# Fitting a nanobody to the loops of a Rieske protein

A phenylalanine in a loop near the target's C-terminus offers a binder an aromatic ring to gather around. Nearby lie a pair of valines, a proline-rich loop and several acidic side chains. The target is a bacterial Rieske domain-containing protein, possibly just one domain of it, and the binder is a 116-residue nanobody. Every structure and binding outcome here comes from prediction, and none has been measured.

Target sequence: MKPKPGGAGAEGGPLPEVQLVRRRLVTASVLGCLGVNFLMFLRFFFPRALFEPKTIFNVGYPSDYGFGVDEKYKQAYRIWVVRNAEGLVAIYARCTHLGCTPNWNAAENKFKCPCHGSGYDSEGVNVEGPAPRPMDRARIELLPTGEIQVDTSVLYQFGNWDDPGSIVRV

Starting nanobody: QVQLVESGGGLVQPGGRLRLSCAASGFTSGISIMQWYRQSPGTERELVAAITSNGRYTDYGDSVKGRFTISRDNAKTTVYLEMNSLKPEDTATYYCSARKNGYRYWGRGTQVTVSS

The predicted pose of the binder on its target:
Amino acid sequence: MKPKPGGAGAEGGPLPEVQLVRRRLVTASVLGCLGVNFLMFLRFFFPRALFEPKTIFNVGYPSDYGFGVDEKYKQAYRIWVVRNAEGLVAIYARCTHLGCTPNWNAAENKFKCPCHGSGYDSEGVNVEGPAPRPMDRARIELLPTGEIQVDTSVLYQFGNWDDPGSIVRV
Amino acid sequence: QVQLVESGGGLVQPGGRLRLSCAASGFTSGISIMQWYRQSPGTERELVAAITSNGRYTDYGDSVKGRFTISRDNAKTTVYLEMNSLKPEDTATYYCSARKNGYRYWGRGTQVTVSS
Repeated sequence: MKPKPGGAGAEGGPLPEVQLVRRRLVTASVLGCLGVNFLMFLRFFFPRALFEPKTIFNVGYPSDYGFGVDEKYKQAYRIWVVRNAEGLVAIYARCTHLGCTPNWNAAENKFKCPCHGSGYDSEGVNVEGPAPRPMDRARIELLPTGEIQVDTSVLYQFGNWDDPGSIVRV
Repeated sequence: QVQLVESGGGLVQPGGRLRLSCAASGFTSGISIMQWYRQSPGTERELVAAITSNGRYTDYGDSVKGRFTISRDNAKTTVYLEMNSLKPEDTATYYCSARKNGYRYWGRGTQVTVSS
């Protein structure tokens, strides 16, 4: 009677207890790596840094501004400083149609939005194209030091342009 | 040179209607927005209505919204205020205002009196 060796199907394989130990060590290592990778993945959802855009900044002195539109702070702070007969205002450079950034066109004396062709006069009043209302004005004030400070976190729509914080009267 | 002349004021009964007109002269193409303000004795002027030169922006004071309508005739630079369902509290001097090149201009005003 020939013993039917159960090992015929397991030839080339080590003893089961050695294979189980190796399998458990590999499994533990894989789970450990997955766990570490999962923890690193979870860390991706924590805020990596708080971005706090600068909304309060100084724009020099009233004597620095002649009549008209000043573009010095458009790229840095998304405003124009505009001097008119009433004083100094800060126009927030955002089209009221869909939020594109208009350009100042000195030849036409207009702000022109490149997205859909909205046009605004030198005070920010919509005069052509699809824009539904005037551009907003940012808070502007004269500090005790004599410097002008703008705060773009506070915006005044047309109905609020009489607010003292919307203009520096000079 | 620039002048704003209001007309159409008068005495009217409560629930009545009036149409104010503001004729602008001395302007060429510089007016971007025209407005109606009103003032009762002992109070500050208050915004009644505003319209831009292209007509896309209109605004109304809360107390007149739904009763008053601002409109304009672009060819003649004339602005109208249709006042419906007039109330005694609408009694005031009504002023036309325009903005051009950073200057604000005022008319002389027209009296509106709403009384039984």

Residues are numbered sequentially along each chain, without an antibody numbering scheme. The nanobody's three binding loops are CDR1, CDR2 and CDR3.

The target's ring is Phe158, initially surrounded by binder residues Ile33, Gln35, Ala50 and Tyr57. In CDR3, Arg99 forms salt bridges with target Glu86 and Glu123, and Arg104 pairs with target Asp162. Each mutant is built from the current lead, the best design so far, and compared with it. Substitutions always refer to the binder.

## The valine patch and its acidic neighbours

The first mutant combines S32G in CDR1 with S53N and N54S in CDR2, and it ranks far lower than the starting design. In that design, binder Ser32 hydrogen-bonds to target Asp121 and rests against Val125, while Asn54 lies on target Val127 and Ser53 only grazes it. The mutant has no reliable predicted placement. Glycine removes the hydroxyl and loosens the backbone, a plausible cost, although any of the three changes could be responsible.

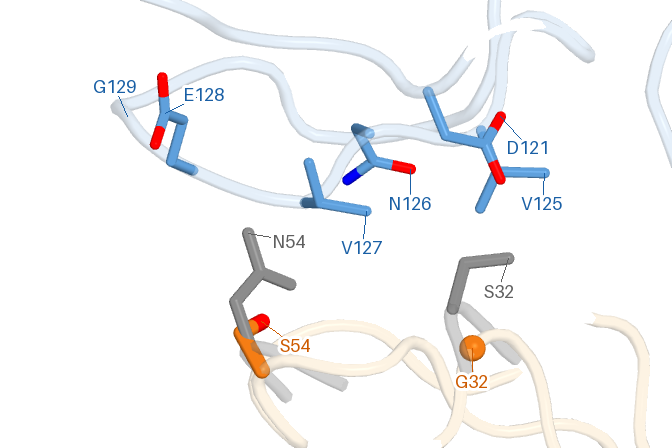
S32G and N54S overlaid on the earlier pose near target Asp121, Val125 and Val127, with old side chains gray, new ones orange and target residues blue. Throughout, dashed lines are the polar contacts of just the one model drawn; some don't hold up in repeat predictions, and the text doesn't count them.

N101D, alone in CDR3, is predicted to bind better and becomes the current lead. Binder Asn101 only brushes target Asn109 and Glu123, and the aspartate keeps those faint contacts while also approaching Ser122. The contacts do not explain the gain, particularly as a negative charge now sits near a glutamate.

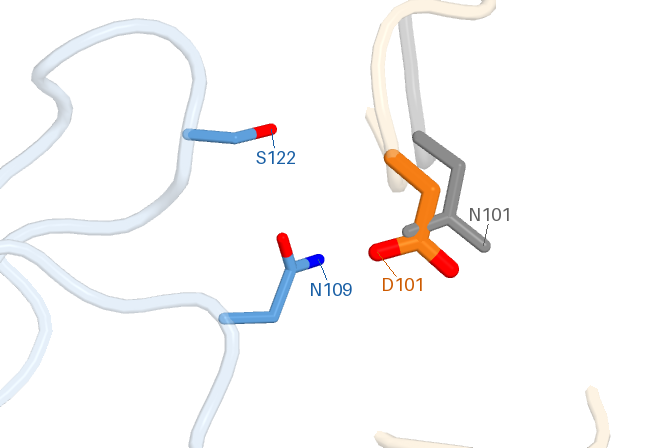
N101D with target Asn109 and Ser122.

Together, S53I in CDR2 and R99H and Y103I in CDR3 are expected to hurt badly. No convincing complex emerges. In the lead, binder Arg99 bridges target Glu86 and Glu123, Tyr103 leans on target Ala85, and Ser53 hardly reaches Val127. Histidine is shorter than arginine and mostly neutral, so lost salt bridges are a reasonable suspect, though this mutant cannot isolate them.

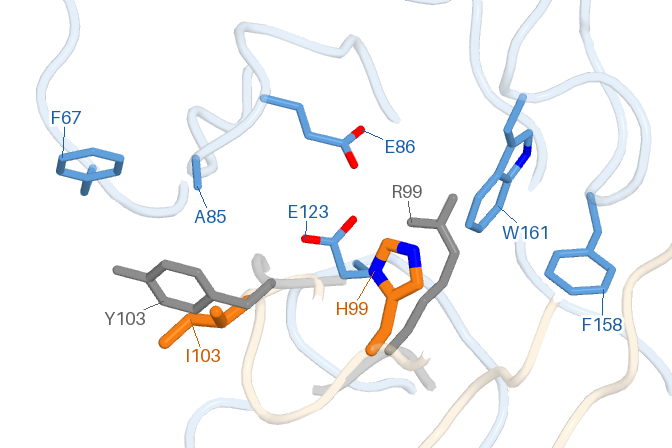
R99H and Y103I with target Ala85, Glu86 and Glu123.

## Around the Phe158 ring

The mutant carrying I33L in CDR1 and T52P in CDR2 ranks lower, and the lead stands. Leucine meets target Val125 and Phe158 just as isoleucine does. Proline reaches Phe158, whereas threonine only skims Val125 and Asn126. Binder Tyr37 and Leu47 gain contacts with target Asp162 and Gly159, and Asn54 trades its Val127 contact for a hydrogen bond to Asn126. However, binder Arg56 loses its hydrogen bond to the Gly129 backbone, and Tyr57 leaves Pro134. These losses along CDR2 may outweigh the gains.

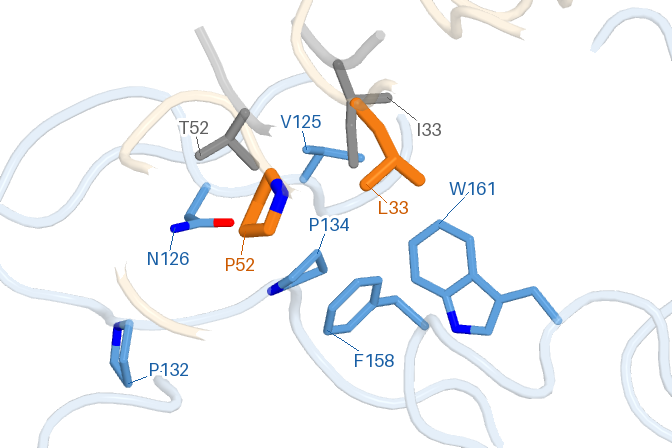
I33L and T52P with target Val125, Asn126 and Phe158.

Paired instead with S53T, I33L is predicted to stabilize the complex, and both substitutions enter the current lead. Leu33 again sits against target Val125 and Phe158, while Thr53 has no persistent target contact. In CDR3, Tyr103 picks up target Phe67, and Gly102 gives up its backbone hydrogen bond to Glu123. A subtle resettling of the loops may be the cause, but neither substitution can take sole credit. Leucine at 33 is evidently compatible with a gain, which casts suspicion on the proline in the previous combination.

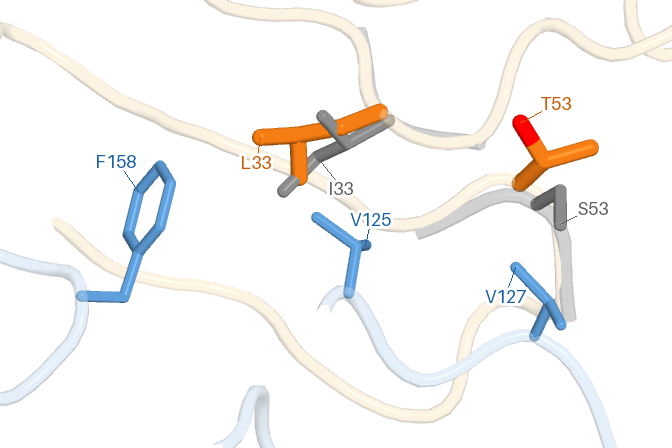
I33L and S53T with target Val125, Val127 and Phe158.

L33F, together with D59W in CDR2, is inferior by the score. Phenylalanine keeps the contacts with target Val125 and Phe158 and adds Trp161. Tryptophan settles on target Gly159, which the aspartate scarcely touches. Binder Thr52 and Arg56 also gain contacts, but Ser32 no longer nestles against target Asp121 and Val125, and Asn54 leaves Val127. The larger rings may shift the binder, so that contact added in one place is paid for in another.

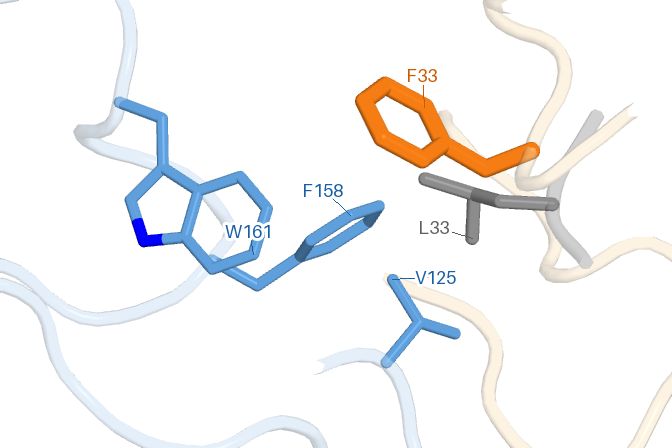
L33F with target Val125, Phe158 and Trp161.

## CDR2 along the proline-rich loop

A mutant with N54T, R56N and Y57F is predicted to bind much worse. Thr54 retains only a glancing contact with target Val127. Asn56 merely brushes Pro132, giving up the arginine's hydrogen bond to the Gly129 backbone and its contact with Pro130. Phe57 still covers target Arg133, Pro134 and Phe158 but loses Pro132. Elsewhere, binder Gly102 regains its bond to Glu123, while Ser32 and Tyr103 lose close contact with target Asp121 and Phe67. All three side chains shrink, and their combined retreat probably loosens this edge.

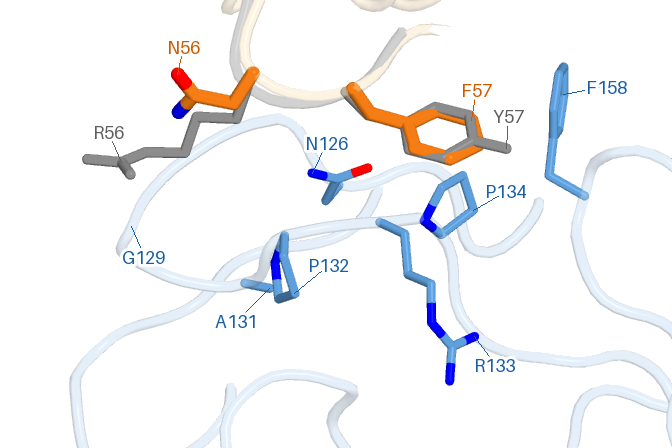
Y57F and R56N with target Gly129, Pro132, Arg133, Pro134 and Phe158.

On its own, Y57W ranks far lower, with no dependable pose. Binder Tyr57 fits against target Pro132, Arg133, Pro134 and Phe158, a natural setting for a flat ring, since prolines and arginines both stack well with aromatics. Tryptophan is aromatic too, so the result suggests that the ring's size and shape, or the tyrosine hydroxyl, matter here.

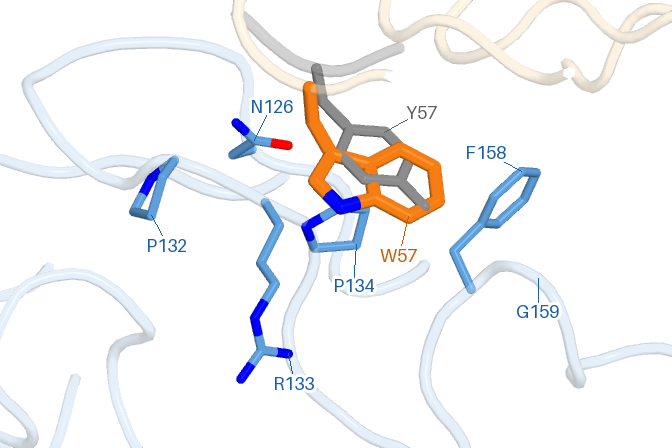
Y57W with target Pro132, Arg133, Pro134 and Phe158.

## The rim and centre of the site

G102I in CDR3 is predicted to destabilize the complex severely. In the current lead, binder Gly102 makes a backbone-to-backbone hydrogen bond with target Ala85, whereas the mutant cannot be placed with confidence. Glycine permits close approach and backbone angles that a branched residue resists, and the loop may need either property.

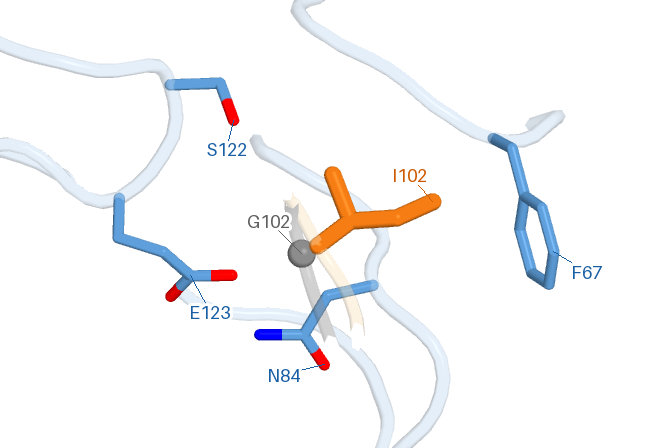
G102I with target Phe67, Asn84, Ser122 and Glu123.

The combination of L33E and N54H is expected to hurt greatly. Binder Leu33 lies against target Val125 and Phe158, and Asn54 against Val127, but the mutant finds no credible pose. Burying a carboxylate among nonpolar groups costs it its surrounding water with little in return. That makes glutamate the likelier culprit, although histidine is not cleared.

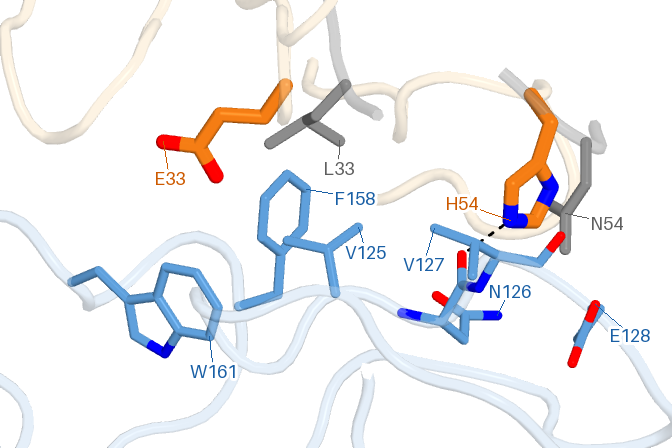
N54H and L33E with target Val125, Val127 and Phe158.

With D59N and R104Y, the design falls far down the ranking and its placement becomes uncertain. Binder Asp59 has only marginal contact with target Phe158 and Gly159, while Arg104 pairs with target Glu86 in this lead. Tyrosine cannot supply that positive charge, which may matter more than the modest change at 59.

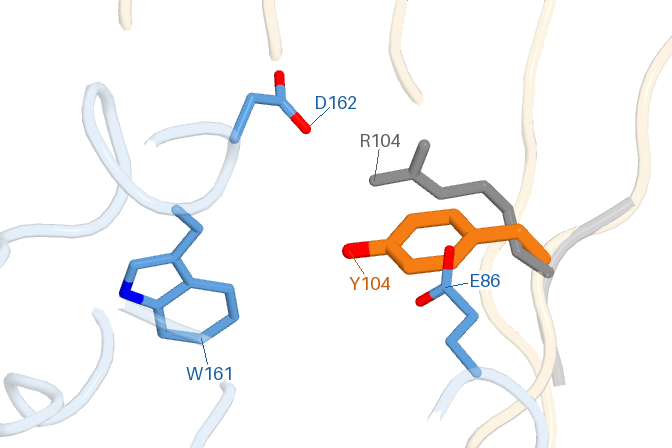
R104Y overlaid on the earlier pose near target Glu86, Trp161 and Asp162.

The single substitution S32A is predicted to bind far worse, and no trustworthy pose remains. Binder Ser32 hydrogen-bonds to target Asp121 and fits against both that residue and Val125. Alanine lacks only the hydroxyl, so this group appears to be important in holding the present arrangement.

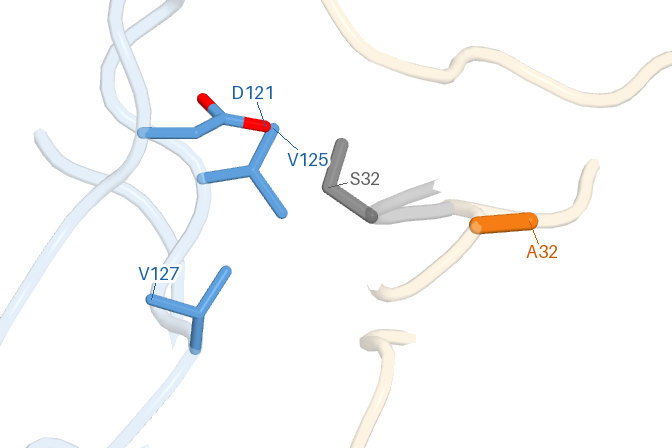
S32A with target Asp121, Val125 and Val127.

## Where CDR1 and CDR2 meet the target

I31K in CDR1, with T52P and R56D in CDR2, ranks higher, and all three join the current lead. The binder shifts on the target. Lys31 lies against target Val127, presumably through its hydrocarbon stem, where isoleucine has no lasting contact. Pro52 meets Arg133 and Phe158, replacing threonine's faint contacts. Asp56 has no stable partner, so the arginine's contacts with target Gly129 and Pro130 disappear.

In this pose, binder Leu33 reaches Trp161, Leu47 meets Gly159, and Thr53 hydrogen-bonds to the Asn126 backbone. Ser32 lets go of Asp121 and Val125, so its bond seems to belong to the earlier arrangement. T52P has now appeared in both a losing and a winning mutant, suggesting that its value depends on its neighbours.

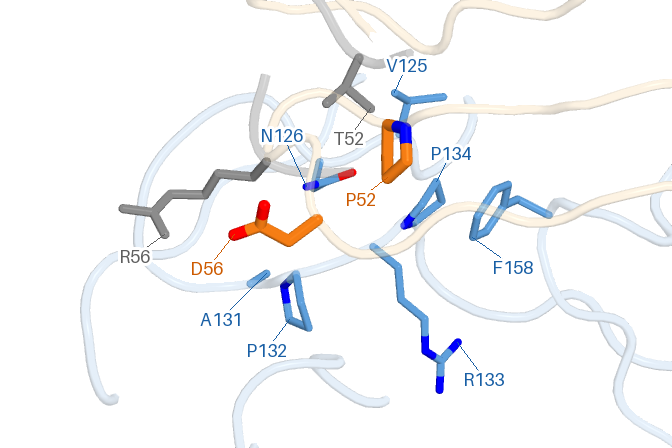
T52P and R56D with target Asn126, Pro132, Arg133 and Phe158.

Y57H combined with R104G is far inferior by the score. The lead's Tyr57 covers target Pro132, Arg133 and Phe158, and its Arg104 pairs with target Glu86. The mutant has no well-defined pose. A smaller, more polar ring and a deleted charge could each weaken an anchor, and their effects cannot be separated.

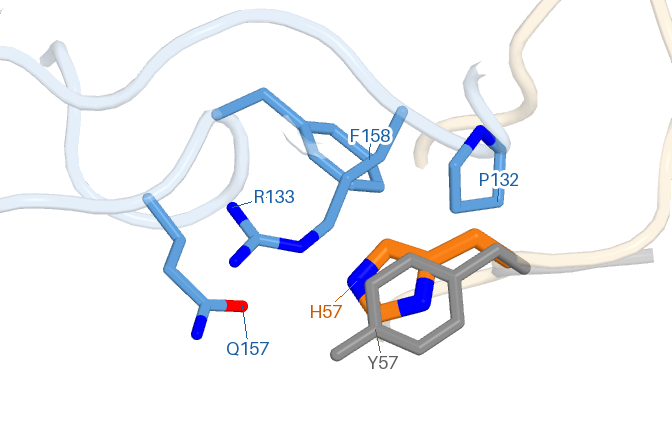
Y57H overlaid on the earlier pose near target Pro132, Arg133 and Phe158.

The trio T53I, G102V and Y103N is expected to hurt substantially, again leaving the binder without a convincing position. Binder Thr53 bonds to the target Asn126 backbone, and isoleucine has no hydroxyl to offer there. Gly102 and Tyr103 now only skim the surface around target Glu123. Still, valine is branched like the isoleucine tried at 102, so strain in the loop may contribute.

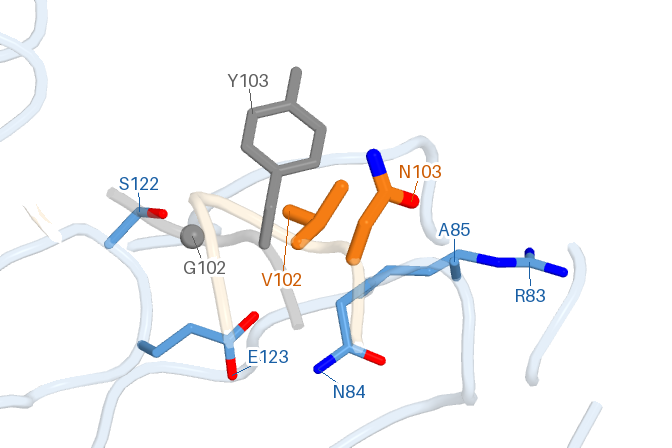
G102V and Y103N with target Ala85, Ser122 and Glu123.

A mutant bearing K31I, P52S and K100R is predicted to destabilize the complex markedly. Restoring Ile31 removes the contact with target Val127. Ser52 hydrogen-bonds to the Pro132 backbone but gives up proline's fit against Arg133 and Phe158, and Arg100 loses the lysine's slight contact with target Asp121. Binder Leu33 leaves Trp161, while Arg104 gains a salt bridge with Asp162. The new polar interactions apparently fail to repay the lost nonpolar contact.

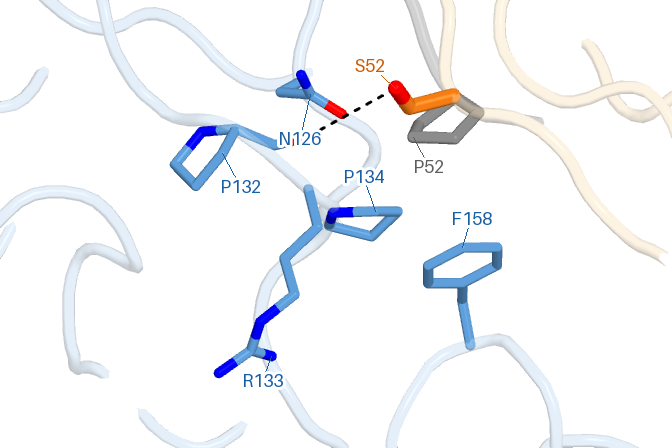
P52S with target Pro132, Arg133 and Phe158.

## The glutamate pair

R99E with R104Q ranks far lower, and no reliable complex is predicted. Both binder arginines pair with target Glu86, and Arg99 also bridges to Glu123 and rests on Trp161. Arg99 does sit near the like charge of target Arg137, but reversing it would put an acid beside two glutamates, while Gln104 removes the other positive charge. Repulsion and lost salt bridges probably act together.

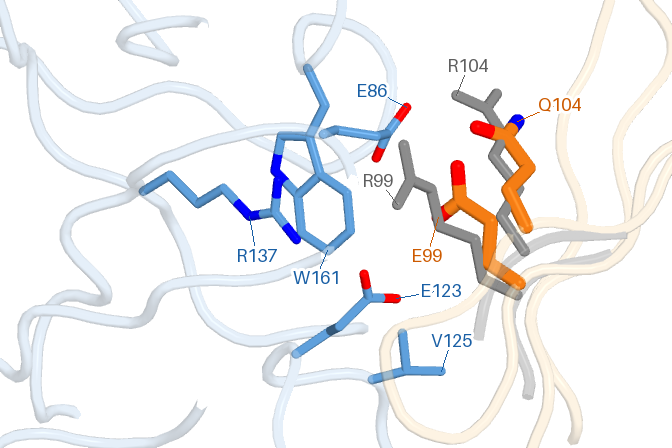
R99E and R104Q overlaid on the earlier pose near target Glu86, Glu123 and Arg137.

## The resulting interface

The best design overall carries I31K, I33L, T52P, S53T, R56D and N101D. It ranks far higher than the start, and its interface is confidently predicted.

Final nanobody: QVQLVESGGGLVQPGGRLRLSCAASGFTSGKSLMQWYRQSPGTERELVAAIPTNGDYTDYGDSVKGRFTISRDNAKTTVYLEMNSLKPEDTATYYCSARKDGYRYWGRGTQVTVSS

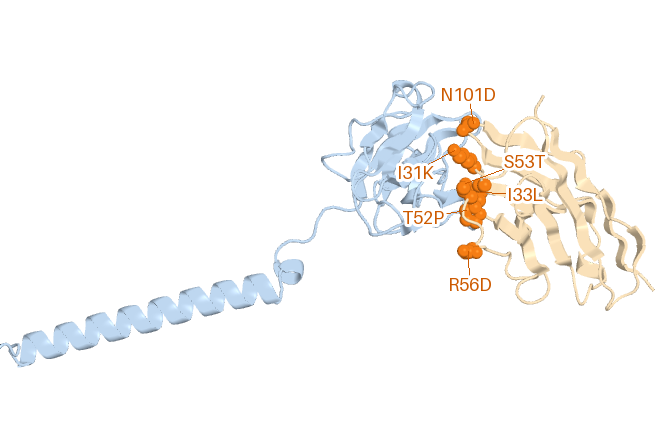
The whole final complex, with the target pale blue, the binder pale orange and side chains that differ from the start as orange spheres.

The predictions favor a snug, largely nonpolar collar around target Phe158. Binder Ala50, Pro52 and Tyr57 contribute to it, as does Leu33, which also spans target Val125 and Trp161. Position 33 suits a medium aliphatic side chain, and position 57 suits tyrosine against target Pro132 and Arg133. Proline at 52 is favored in company with Lys31, which reaches target Val127, and Asp56.

Around this centre, the predictions favor arginines at binder positions 99 and 104 facing the target's glutamates, and small polar residues at 53 and 54 that bond to the backbone of target Asn126 and Ala131. Aspartate is preferred to asparagine at 101, and in the final pose its backbone bonds to target Asp121. Framework Tyr37 and Leu47 complete the edge at target Asp162 and Gly159.

The clearest changes to avoid are tryptophan at 57, a bulky branched residue at 102, and loss of the Ser32 hydroxyl while it engages target Asp121. On evidence from combined substitutions only, the predictions also disfavor a charge or large ring at 33 and the removal of either CDR3 arginine.